# An antibody Fv on the helical face of a PTS subunit IIA

The surface covered by this antibody was largely helical, with histidines, leucines and charged side chains lying close together. It belonged to subunit IIA of a PTS lactose/cellobiose transporter from Gammaproteobacteria. Every structure and binding effect described here was a computational prediction, not a measurement.

Target sequence: MDISLEDIVTELVVNGGFAKSKSIMAIQCAKKGLFSDADACIKEANEALLKAHQFQTHLLHEEANGNHVSNVSLVIVHGQDHLMNAITSRDLAIEMIDMYKLIHSK

Starting Fv: VH: QVQLQESGPGLVKPSQTLSLTCTVSGYSKTSVQFWNWIRQHPGKGLEWIGYILYSGSTAYNPSLKSRVTISRDTSKNQFSLKLSSVTAADTAVYYCARLQVADDYWGQGTLVTVSS VL: DVVMTQSPLSLPVTLGQPASISCRSSQSLVTPNGFILVEWFQQRPGQSPRLLIYGASERDSGVPDRFSGSGSGTDFTLKISRVEAEDVGVYYCYQAARPPPTFGQGTKLEIK

Predicted starting complex, target first:
Amino acid sequence: MDISLEDIVTELVVNGGFAKSKSIMAIQCAKKGLFSDADACIKEANEALLKAHQFQTHLLHEEANGNHVSNVSLVIVHGQDHLMNAITSRDLAIEMIDMYKLIHSK
Amino acid sequence: QVQLQESGPGLVKPSQTLSLTCTVSGYSKTSVQFWNWIRQHPGKGLEWIGYILYSGSTAYNPSLKSRVTISRDTSKNQFSLKLSSVTAADTAVYYCARLQVADDYWGQGTLVTVSS
Amino acid sequence: DVVMTQSPLSLPVTLGQPASISCRSSQSLVTPNGFILVEWFQQRPGQSPRLLIYGASERDSGVPDRFSGSGSGTDFTLKISRVEAEDVGVYYCYQAARPPPTFGQGTKLEIK
Repeated sequence: MDISLEDIVTELVVNGGFAKSKSIMAIQCAKKGLFSDADACIKEANEALLKAHQFQTHLLHEEANGNHVSNVSLVIVHGQDHLMNAITSRDLAIEMIDMYKLIHSK
Repeated sequence: QVQLQESGPGLVKPSQTLSLTCTVSGYSKTSVQFWNWIRQHPGKGLEWIGYILYSGSTAYNPSLKSRVTISRDTSKNQFSLKLSSVTAADTAVYYCARLQVADDYWGQGTLVTVSS
Repeated sequence: DVVMTQSPLSLPVTLGQPASISCRSSQSLVTPNGFILVEWFQQRPGQSPRLLIYGASERDSGVPDRFSGSGSGTDFTLKISRVEAEDVGVYYCYQAARPPPTFGQGTKLEIK
């Protein structure tokens, strides 16, 4: 098992988890009408998701250099599941913030 | 705050190996970091040379890959560039940098001249 | 390799006027997940590059709001709404989405 691959997958899980947590916090802020705080949480979620993607791009560097990562494919799939869940959570949070803005504007 | 400082000889003779070290401070060791070398030829733009992760994993510019080695010494918070078989075309300002999305820091740069 | 092509390469601007810099990639930089690993750097005369914009459109901390970024796919733009004397320098777009990472040629912004 390549230690650097485990570190990369760990970063996918950690950054995905952080982004999901901030997306949920953004919804909670928007529910209270705290839209500046909600937007700040979404910005933090976006930064974490971009960092996670940068680690995925490193795996593409390994493949482009002929270093295939097939021996850890299940671990990589698990990291991707966390990342995809976090993306969905962020996208839904953005829509829910928009709904709360409409609710509070009446 | 992350700080990076390049060090090494400013003059290298053709066919020799250019060797530079970057000393890093002010960062947390709890996350994986992308430690880069970039160069800028006189009056020209930026060229990415390669990076190393804290784990030792590397990626290199394909145009330089046959001549480039990036390594790190975690006990000294340093990472290093070696570029072999240099020519006058390798004269440039060399930067070390942490190019981490949203969190980029550059060293001051050091001029390396390749001349006999 | 992804070629990042900037236009214009030289940009003389009158103080207080807007400036716009285009960066075009030779391949789409939109991933299936919608992430855009495109950044803009500013290099003032005699200084190291500094991050202005990440994720194509997000300002880095401490960057004045007169700087904005936009774009997706192959077309990315950096705009300065009102150019100030301190904005003189060279601006680089940068992609980290498709190996190897590459920079644009740079756009030199000058006050005329």

Numbering runs sequentially along each chain. Binder residues are labelled heavy-chain or light-chain, and unlabelled residues belong to the target. At the start, the heavy chain covered Asp7, Glu11, Phe55 and His58, the light chain covered Leu49, His53 and Ile87, and both reached Glu47, Leu50, Gln54 and His61. Each mutant was built on the best design so far.

## Heavy-chain p.Val101Arg + p.Ala102Gly + light-chain p.Pro101Ile

Against the starting design, this mutant likely lost on binding. In CDR-H3, heavy-chain Val101 had rested on Leu50 and Gln54, and heavy-chain Ala102 on Glu47, while light-chain Pro101 had met His61. Arginine added bulk and charge, and the other swaps loosened backbone constraints, but no reliable pose emerged to show which mattered.

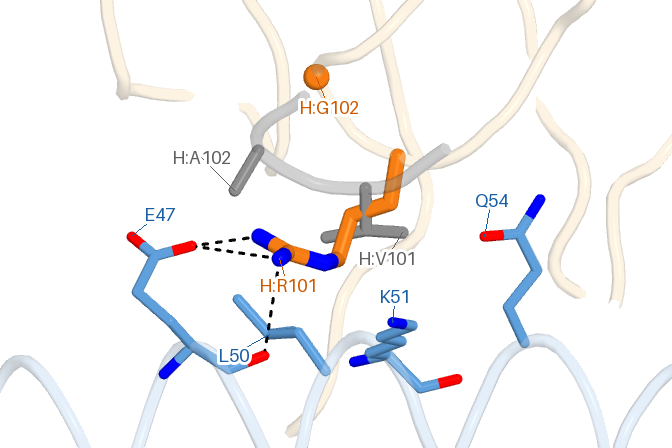
Heavy-chain p.Val101Arg + p.Ala102Gly near Glu47, Leu50 and Gln54, with old side chains gray, new ones orange and target residues blue. Each close-up shows one of several predicted models, with close polar atoms joined by dashes; only those that persist from model to model count as bonds in the text.

## Heavy-chain p.Gln100Asn + light-chain p.Thr31Ser + p.Pro99Tyr

Following these swaps, predicted binding was greatly enhanced, and all three were carried forward. In CDR-L3, light-chain Tyr99 kept proline's contacts with Thr57 and His61 but gave up Leu60. Light-chain Ser31 eased away from His53, and heavy-chain position 100 remained peripheral. Heavy-chain Ser55 gained a hydrogen bond to Ser4. An aromatic ring may have suited His61, although the contacts hardly explained so large a gain.

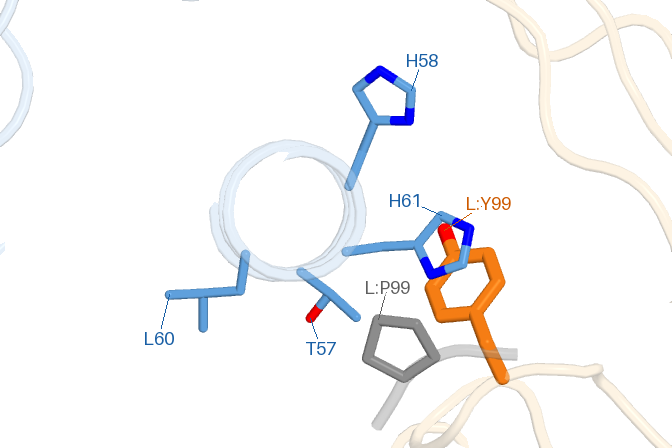
Light-chain p.Pro99Tyr with Thr57, Leu60 and His61.

## Heavy-chain p.Ser55Thr + light-chain p.Arg59Gln + p.Ala97Gly

The modelled interaction kept about the strength of the best design so far, which stayed in place. Heavy-chain Thr55 traded serine's hydrogen bond to Ser4 for one to the Asp2 backbone. Light-chain Gln59 made a backbone hydrogen bond to Lys43, which arginine had not, and light-chain position 97 still only grazed Thr57. These edge positions seemed to tolerate modest changes.

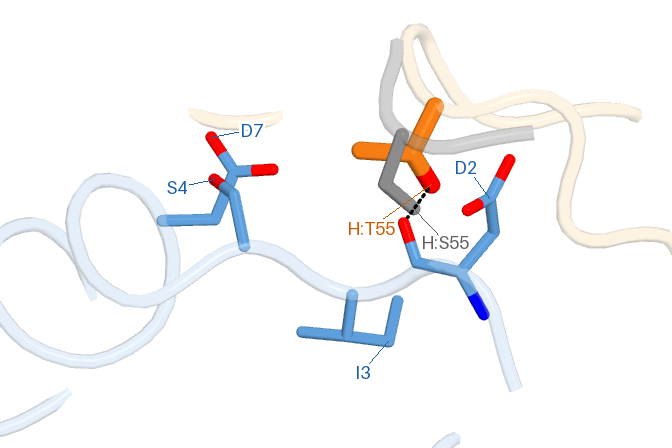
Heavy-chain p.Ser55Thr beside Asp2 and Ser4.

## Heavy-chain p.Phe34Gln + p.Tyr51Arg + light-chain p.Ala96Gly

With these swaps, affinity was expected to fall. Heavy-chain Phe34 had lain against Gln54, Phe55 and His58, whereas glutamine offered only a hydrogen bond to Gln54. Heavy-chain Arg51 lost tyrosine's packing and hydrogen bond with His58. Light-chain position 96 stayed marginal. Removing two rings from around His58 was the probable cost, since flexible polar side chains replace flat packing surfaces poorly.

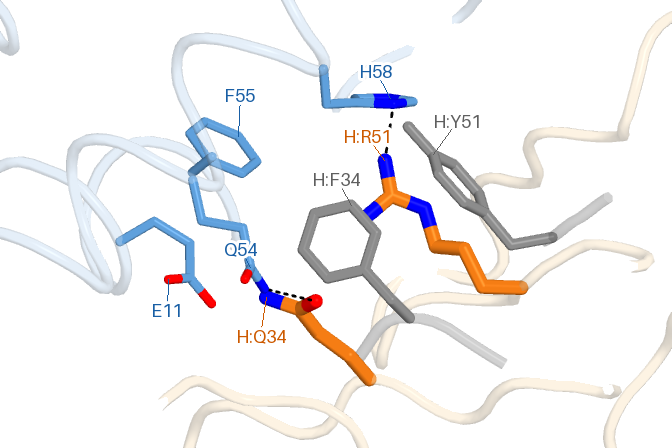
Heavy-chain p.Phe34Gln + p.Tyr51Arg near Gln54, Phe55 and His58.

## Heavy-chain p.Ser31Asp + p.Ser57Leu + light-chain p.Phe35Ser

This mutant's computed binding was judged worse than that of the best design so far. Heavy-chain Leu57 packed against Ser4, Leu5, Ile8 and His58 but gave up serine's hydrogen bonds to His58 and Glu62. Light-chain Ser35 kept Leu50 and hydrogen-bonded to His53, yet left Leu49 and Ile87, which phenylalanine had covered. Heavy-chain Asp31 remained distant from Glu11. The new contacts apparently did not repay those lost.

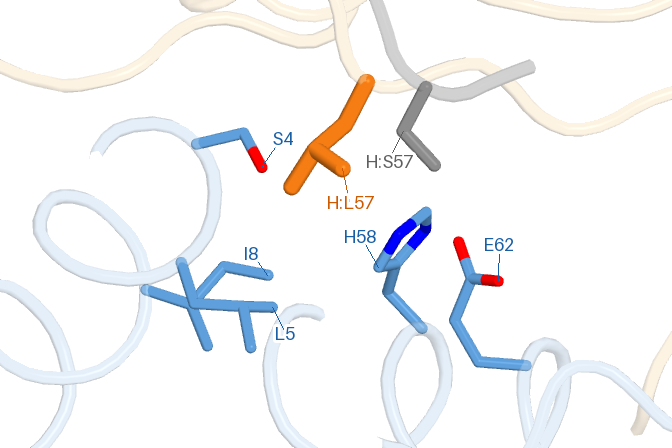
Heavy-chain p.Ser57Leu among Leu5, Ile8, His58 and Glu62.

## Heavy-chain p.Leu53Arg + light-chain p.Phe35Tyr + p.Tyr99Gln

All told, this mutant was predicted to bind far more weakly. It had no dependable pose, so only the old contacts offered clues. Arginine put a charge where heavy-chain Leu53 had touched His58, light-chain Tyr35 added a hydroxyl to a ring that had faced Leu49, Leu50 and Ile87, and light-chain Gln99 removed the ring beside His61. Any of these could have contributed.

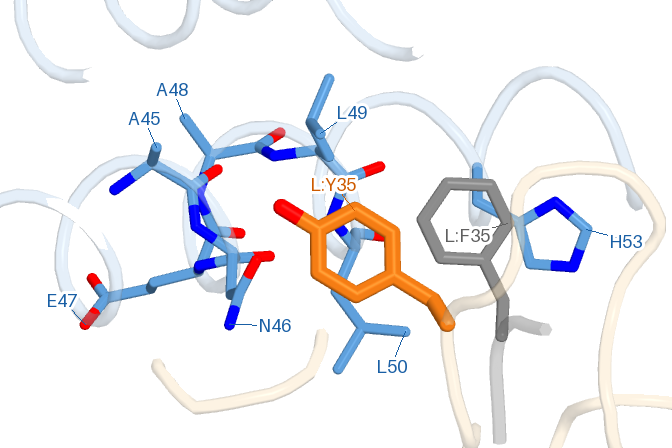
Light-chain p.Phe35Tyr, laid onto the earlier design's pose, near Leu49, Leu50 and His53.

## Heavy-chain p.Ser57Val + light-chain p.Leu37Ile + p.Tyr54Asp

Against the best design so far, this mutant likely lost heavily on binding. Its placement was uncertain. Valine could not supply the side-chain hydrogen bonds of heavy-chain Ser57, and isoleucine reshaped light-chain Leu37, which had met Leu50 and His53. Light-chain Tyr54, a framework residue, had packed against Glu47 and hydrogen-bonded to it, so aspartate there may have introduced repulsion.

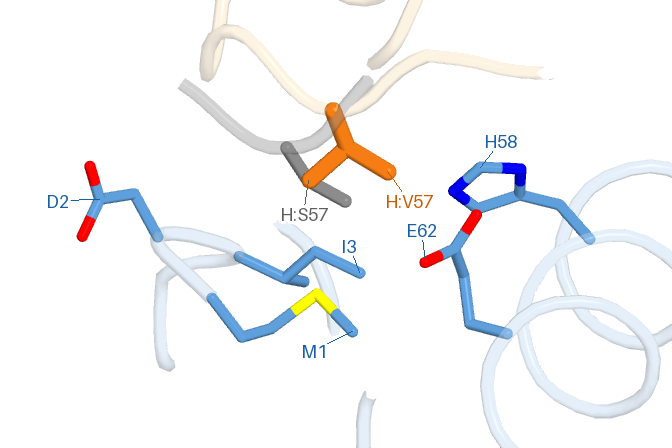
Heavy-chain p.Ser57Val with His58 and Glu62.

## Heavy-chain p.Leu99Phe + p.Val101Tyr + light-chain p.Tyr99Arg

Following these swaps, predicted binding was sharply reduced. Heavy-chain Leu99 and Val101 had both hydrogen-bonded to Gln54 through their backbones, with the valine also fitting against Leu50 and Lys51. Two rings may have crowded this loop, while light-chain Arg99 removed the aromatic contact with Thr57 and His61. No trustworthy pose was available to test either idea.

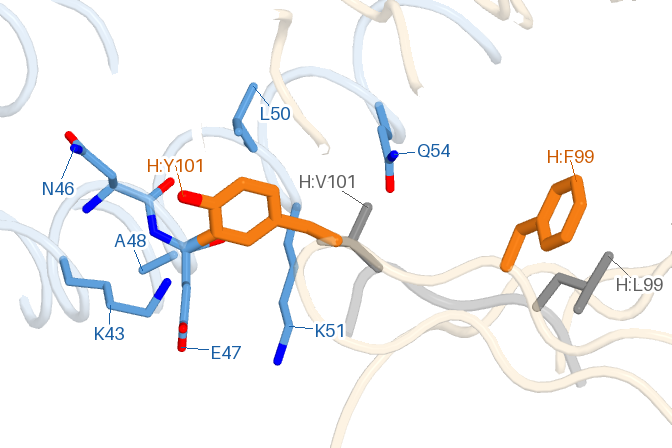
Heavy-chain p.Val101Tyr + p.Leu99Phe near Leu50, Lys51 and Gln54.

## Heavy-chain p.Ser31Leu + p.Val32Trp + light-chain p.Gly55Arg

The modelled interaction lost much of the strength of the best design so far. In CDR-H1, heavy-chain Leu31 reached Glu11, while heavy-chain Trp32 kept valine's contacts with Glu11 and Phe55 but lost Asp7. Light-chain Arg55 pressed on Leu50, which glycine had scarcely reached. CDR-H3 meanwhile lost packing against Glu47 and Lys51, suggesting that the added bulk disturbed the fit.

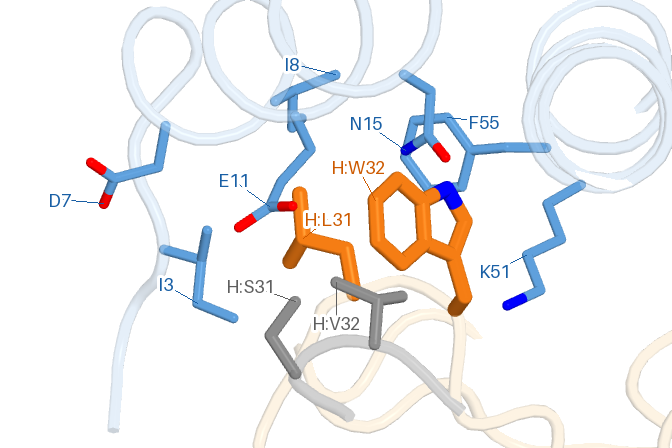
Heavy-chain p.Val32Trp + p.Ser31Leu near Asp7, Glu11 and Phe55, with the old binder laid onto the new pose.

## Heavy-chain p.Tyr51Leu + p.Leu53Glu + p.Thr58Leu

With these CDR-H2 swaps, affinity was expected to fall steeply. Heavy-chain Tyr51 and Leu53 had both packed against His58, and heavy-chain Thr58 had only brushed Glu62. No convincing pose was found. Losing the tyrosine's ring and hydrogen bond, while placing an acid in the neighborhood of Glu62, plausibly spoiled this patch.

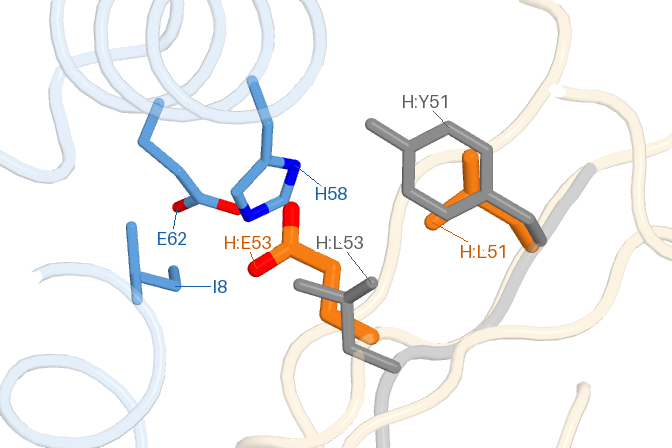
Heavy-chain p.Leu53Glu + p.Tyr51Leu, laid onto the earlier design's pose, near His58 and Glu62.

## Heavy-chain p.Ser31Lys + p.Leu99Gln + light-chain p.Glu58Tyr

This mutant's computed binding was judged worse. Heavy-chain Lys31 formed no salt bridge with nearby Asp7 or Glu11, and heavy-chain Gln99 preserved the backbone hydrogen bond to Gln54. Light-chain Tyr58 packed against Lys43 and Leu50, where glutamate had made little contact. The contacts did not explain the decline.

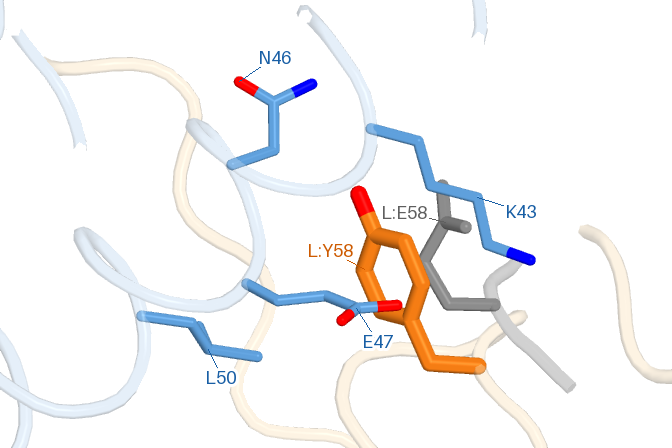
Light-chain p.Glu58Tyr beside Lys43 and Leu50.

## Light-chain p.Leu37Arg + p.Tyr54His + p.Ala97Leu

All told, this mutant was predicted to bind much more weakly. Light-chain Arg37 touched His53 and Gln54 but abandoned Leu50. Light-chain His54, shorter than tyrosine, lost both the packing and the hydrogen bond with Glu47, and light-chain Leu97 added almost nothing. Heavy-chain Val101 also lost its hold on Gln54, so the damage seemed to extend across both chains.

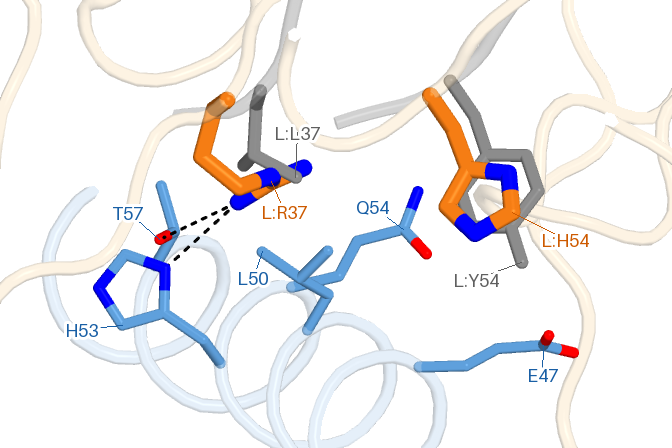
Light-chain p.Leu37Arg + p.Tyr54His near Glu47, Leu50, His53 and Gln54.

## Heavy-chain p.Leu99Met + p.Asn100Lys + light-chain p.Leu37Ile

Against the best design so far, this mutant likely lost on binding by a wide margin. Heavy-chain Met99 retained the backbone bond to Gln54. Heavy-chain Lys100, unlike asparagine, lay against Lys51, bringing like charges together. Light-chain Ile37 kept His53 but lost Leu50. Repulsion and poorer hydrophobic packing were both possible causes.

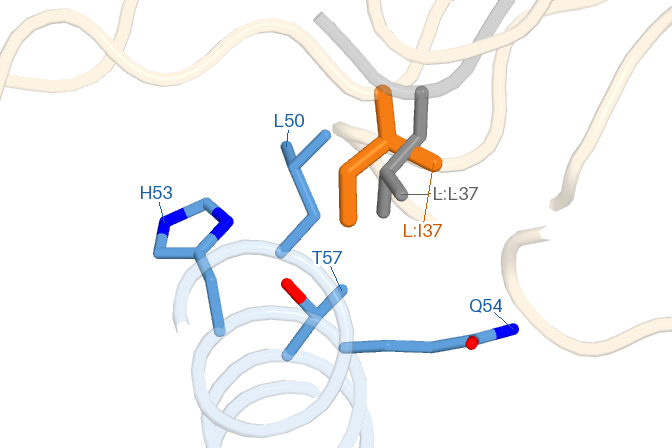
Light-chain p.Leu37Ile near Leu50 and His53.

## Heavy-chain p.Ser31His + p.Leu53Thr + light-chain p.Ala96His

Following these swaps, predicted binding was essentially unaltered, and they were not kept. Heavy-chain His31 found Thr10 and light-chain His96 found Gln54, both from previously marginal positions. Heavy-chain Thr53 drew back from His58, and contacts with Ser4 and Phe55 were lost elsewhere. Gains and losses may have cancelled.

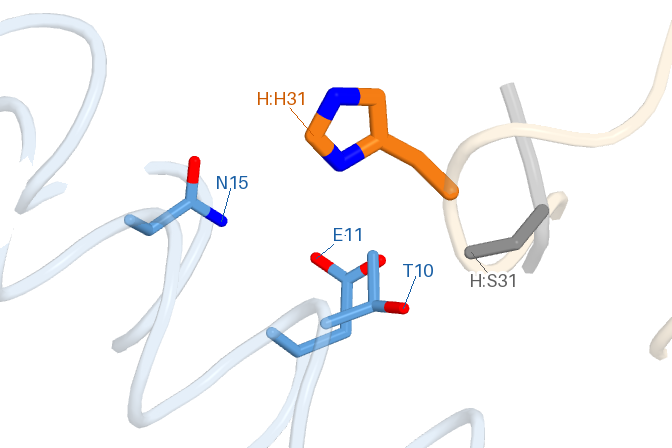
Heavy-chain p.Ser31His near Thr10 and Glu11.

## Heavy-chain p.Ser55Val + p.Ala59Val + light-chain p.Phe35Leu

The modelled interaction gained strength, and this mutant became the best design so far. Heavy-chain Val55 exchanged the hydrogen bond to Ser4 for packing on Ser4 and Asp7, and heavy-chain Val59 reached His61, which alanine had only skimmed. Light-chain Leu35 kept phenylalanine's contacts with Leu49, Leu50, His53 and Ile87, so that patch apparently needed no ring. Heavy-chain Asp103 gained a salt bridge to Lys51, though it also approached the like-charged Glu47. Modest hydrophobic additions plausibly helped, but no swap was tested alone.

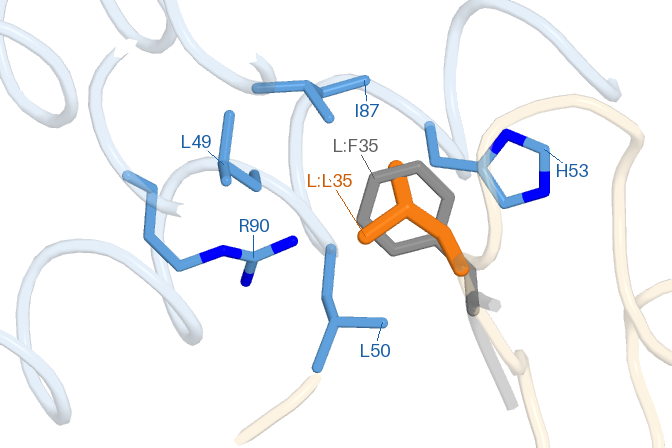
Light-chain p.Phe35Leu among Leu49, Leu50, His53 and Ile87.

## Light-chain p.Asn33Gly + p.Glu58Ser + p.Ala96Phe

With these swaps, affinity was expected to rise, and they were carried forward. Where alanine had hardly reached the target, light-chain Phe96 packed against Gln54, Thr57 and His61 and made a backbone hydrogen bond to His61. Light-chain Gly33 traded packing on Met84 and Ile87 for a backbone bond to Arg90. Light-chain Ser58 gave up glutamate's salt bridge to Lys43 and hydrogen bond to Asn46, while heavy-chain Tyr51 gained a bond to His61. Filling central space seemed to outweigh losses at the rim.

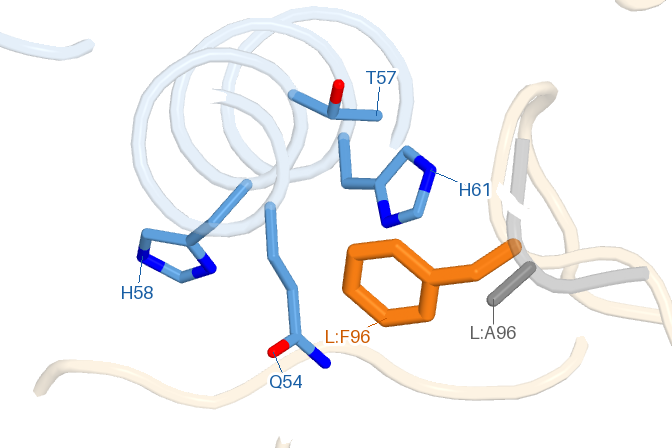
Light-chain p.Ala96Phe with Gln54, Thr57 and His61.

## Heavy-chain p.Tyr60Met + p.Leu99Phe + light-chain p.Phe96Leu

This mutant's computed binding was judged worse than that of the best design so far. Light-chain Leu96 held Gln54 but lost Thr57 and His61. Heavy-chain Met60 lost tyrosine's backbone bond to Asn65, while heavy-chain Phe99 kept the one to Gln54. CDR-H2 also shed hydrogen bonds to His61, Glu62 and Asn67. The result was consistent with a role for the light-chain ring, without isolating it.

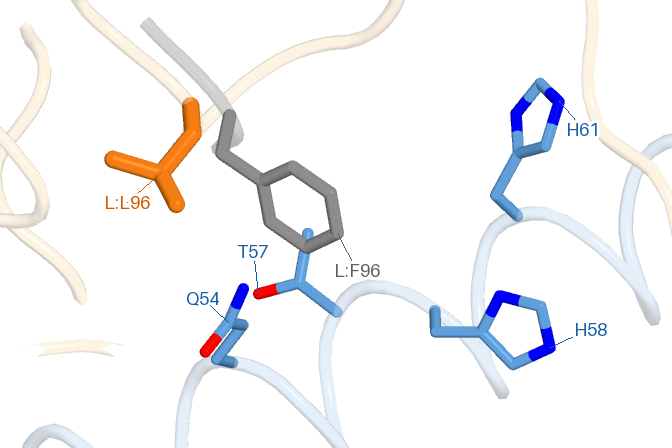
Light-chain p.Phe96Leu near Gln54, Thr57 and His61.

## Heavy-chain p.Ala102Gln + light-chain p.Tyr54Val + p.Pro101Asn

All told, this mutant was predicted to bind far more weakly. Light-chain Val54 lost tyrosine's hydrogen bond to Glu47 and its packing on Glu47 and Leu50, and light-chain Asn101 let go of His61. Heavy-chain Gln102 added contact with Lys51, but the pose shifted. Support had probably been removed at two separate points.

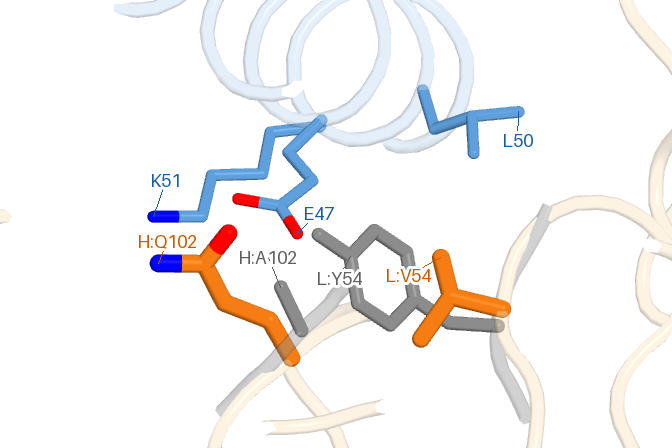
Light-chain p.Tyr54Val + heavy-chain p.Ala102Gln near Glu47, Leu50 and Lys51, with the old binder laid onto the new pose.

## The resulting design

The best design overall combined heavy-chain p.Ser55Val + p.Ala59Val + p.Gln100Asn with light-chain p.Thr31Ser + p.Asn33Gly + p.Phe35Leu + p.Glu58Ser + p.Ala96Phe + p.Pro99Tyr. It was predicted to bind far better than the start, with a confidently modelled interface.

Final Fv: VH: QVQLQESGPGLVKPSQTLSLTCTVSGYSKTSVQFWNWIRQHPGKGLEWIGYILYVGSTVYNPSLKSRVTISRDTSKNQFSLKLSSVTAADTAVYYCARLNVADDYWGQGTLVTVSS VL: DVVMTQSPLSLPVTLGQPASISCRSSQSLVSPGGLILVEWFQQRPGQSPRLLIYGASSRDSGVPDRFSGSGSGTDFTLKISRVEAEDVGVYYCYQFARYPPTFGQGTKLEIK

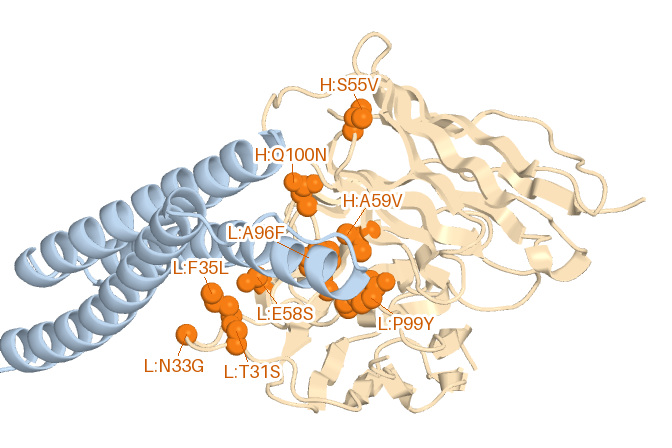
The final complex, with the target pale blue, the binder pale orange and side chains differing from the start as orange spheres.

## What this target asked of a binder

Because swaps came in groups, preferences at single positions remained inferences. The predictions favored aromatic rings along the stretch from Gln54 to His61: heavy-chain Phe34 and Tyr51 around His58, and light-chain Phe96 and Tyr99 around His61. They favored hydrogen-bonding hydroxyls opposite the acids, with heavy-chain Ser57 at Glu62 and light-chain Tyr54 at Glu47. Every mutant replacing that tyrosine fared far worse.

Elsewhere they favored compact hydrophobic side chains: light-chain Leu35 over Leu49, Leu50 and Ile87, light-chain Leu37 by His53, and heavy-chain Val32, Val59 and Val101 against Phe55, His61 and Leu50, respectively. The CDR-H3 backbone supplied hydrogen bonds to Gln54.

The predictions disfavored mutants that enlarged heavy-chain Val32 or Val101, replaced heavy-chain Leu99 or light-chain Leu37, stripped away the central rings, or put charges into packed sites and beside like charges.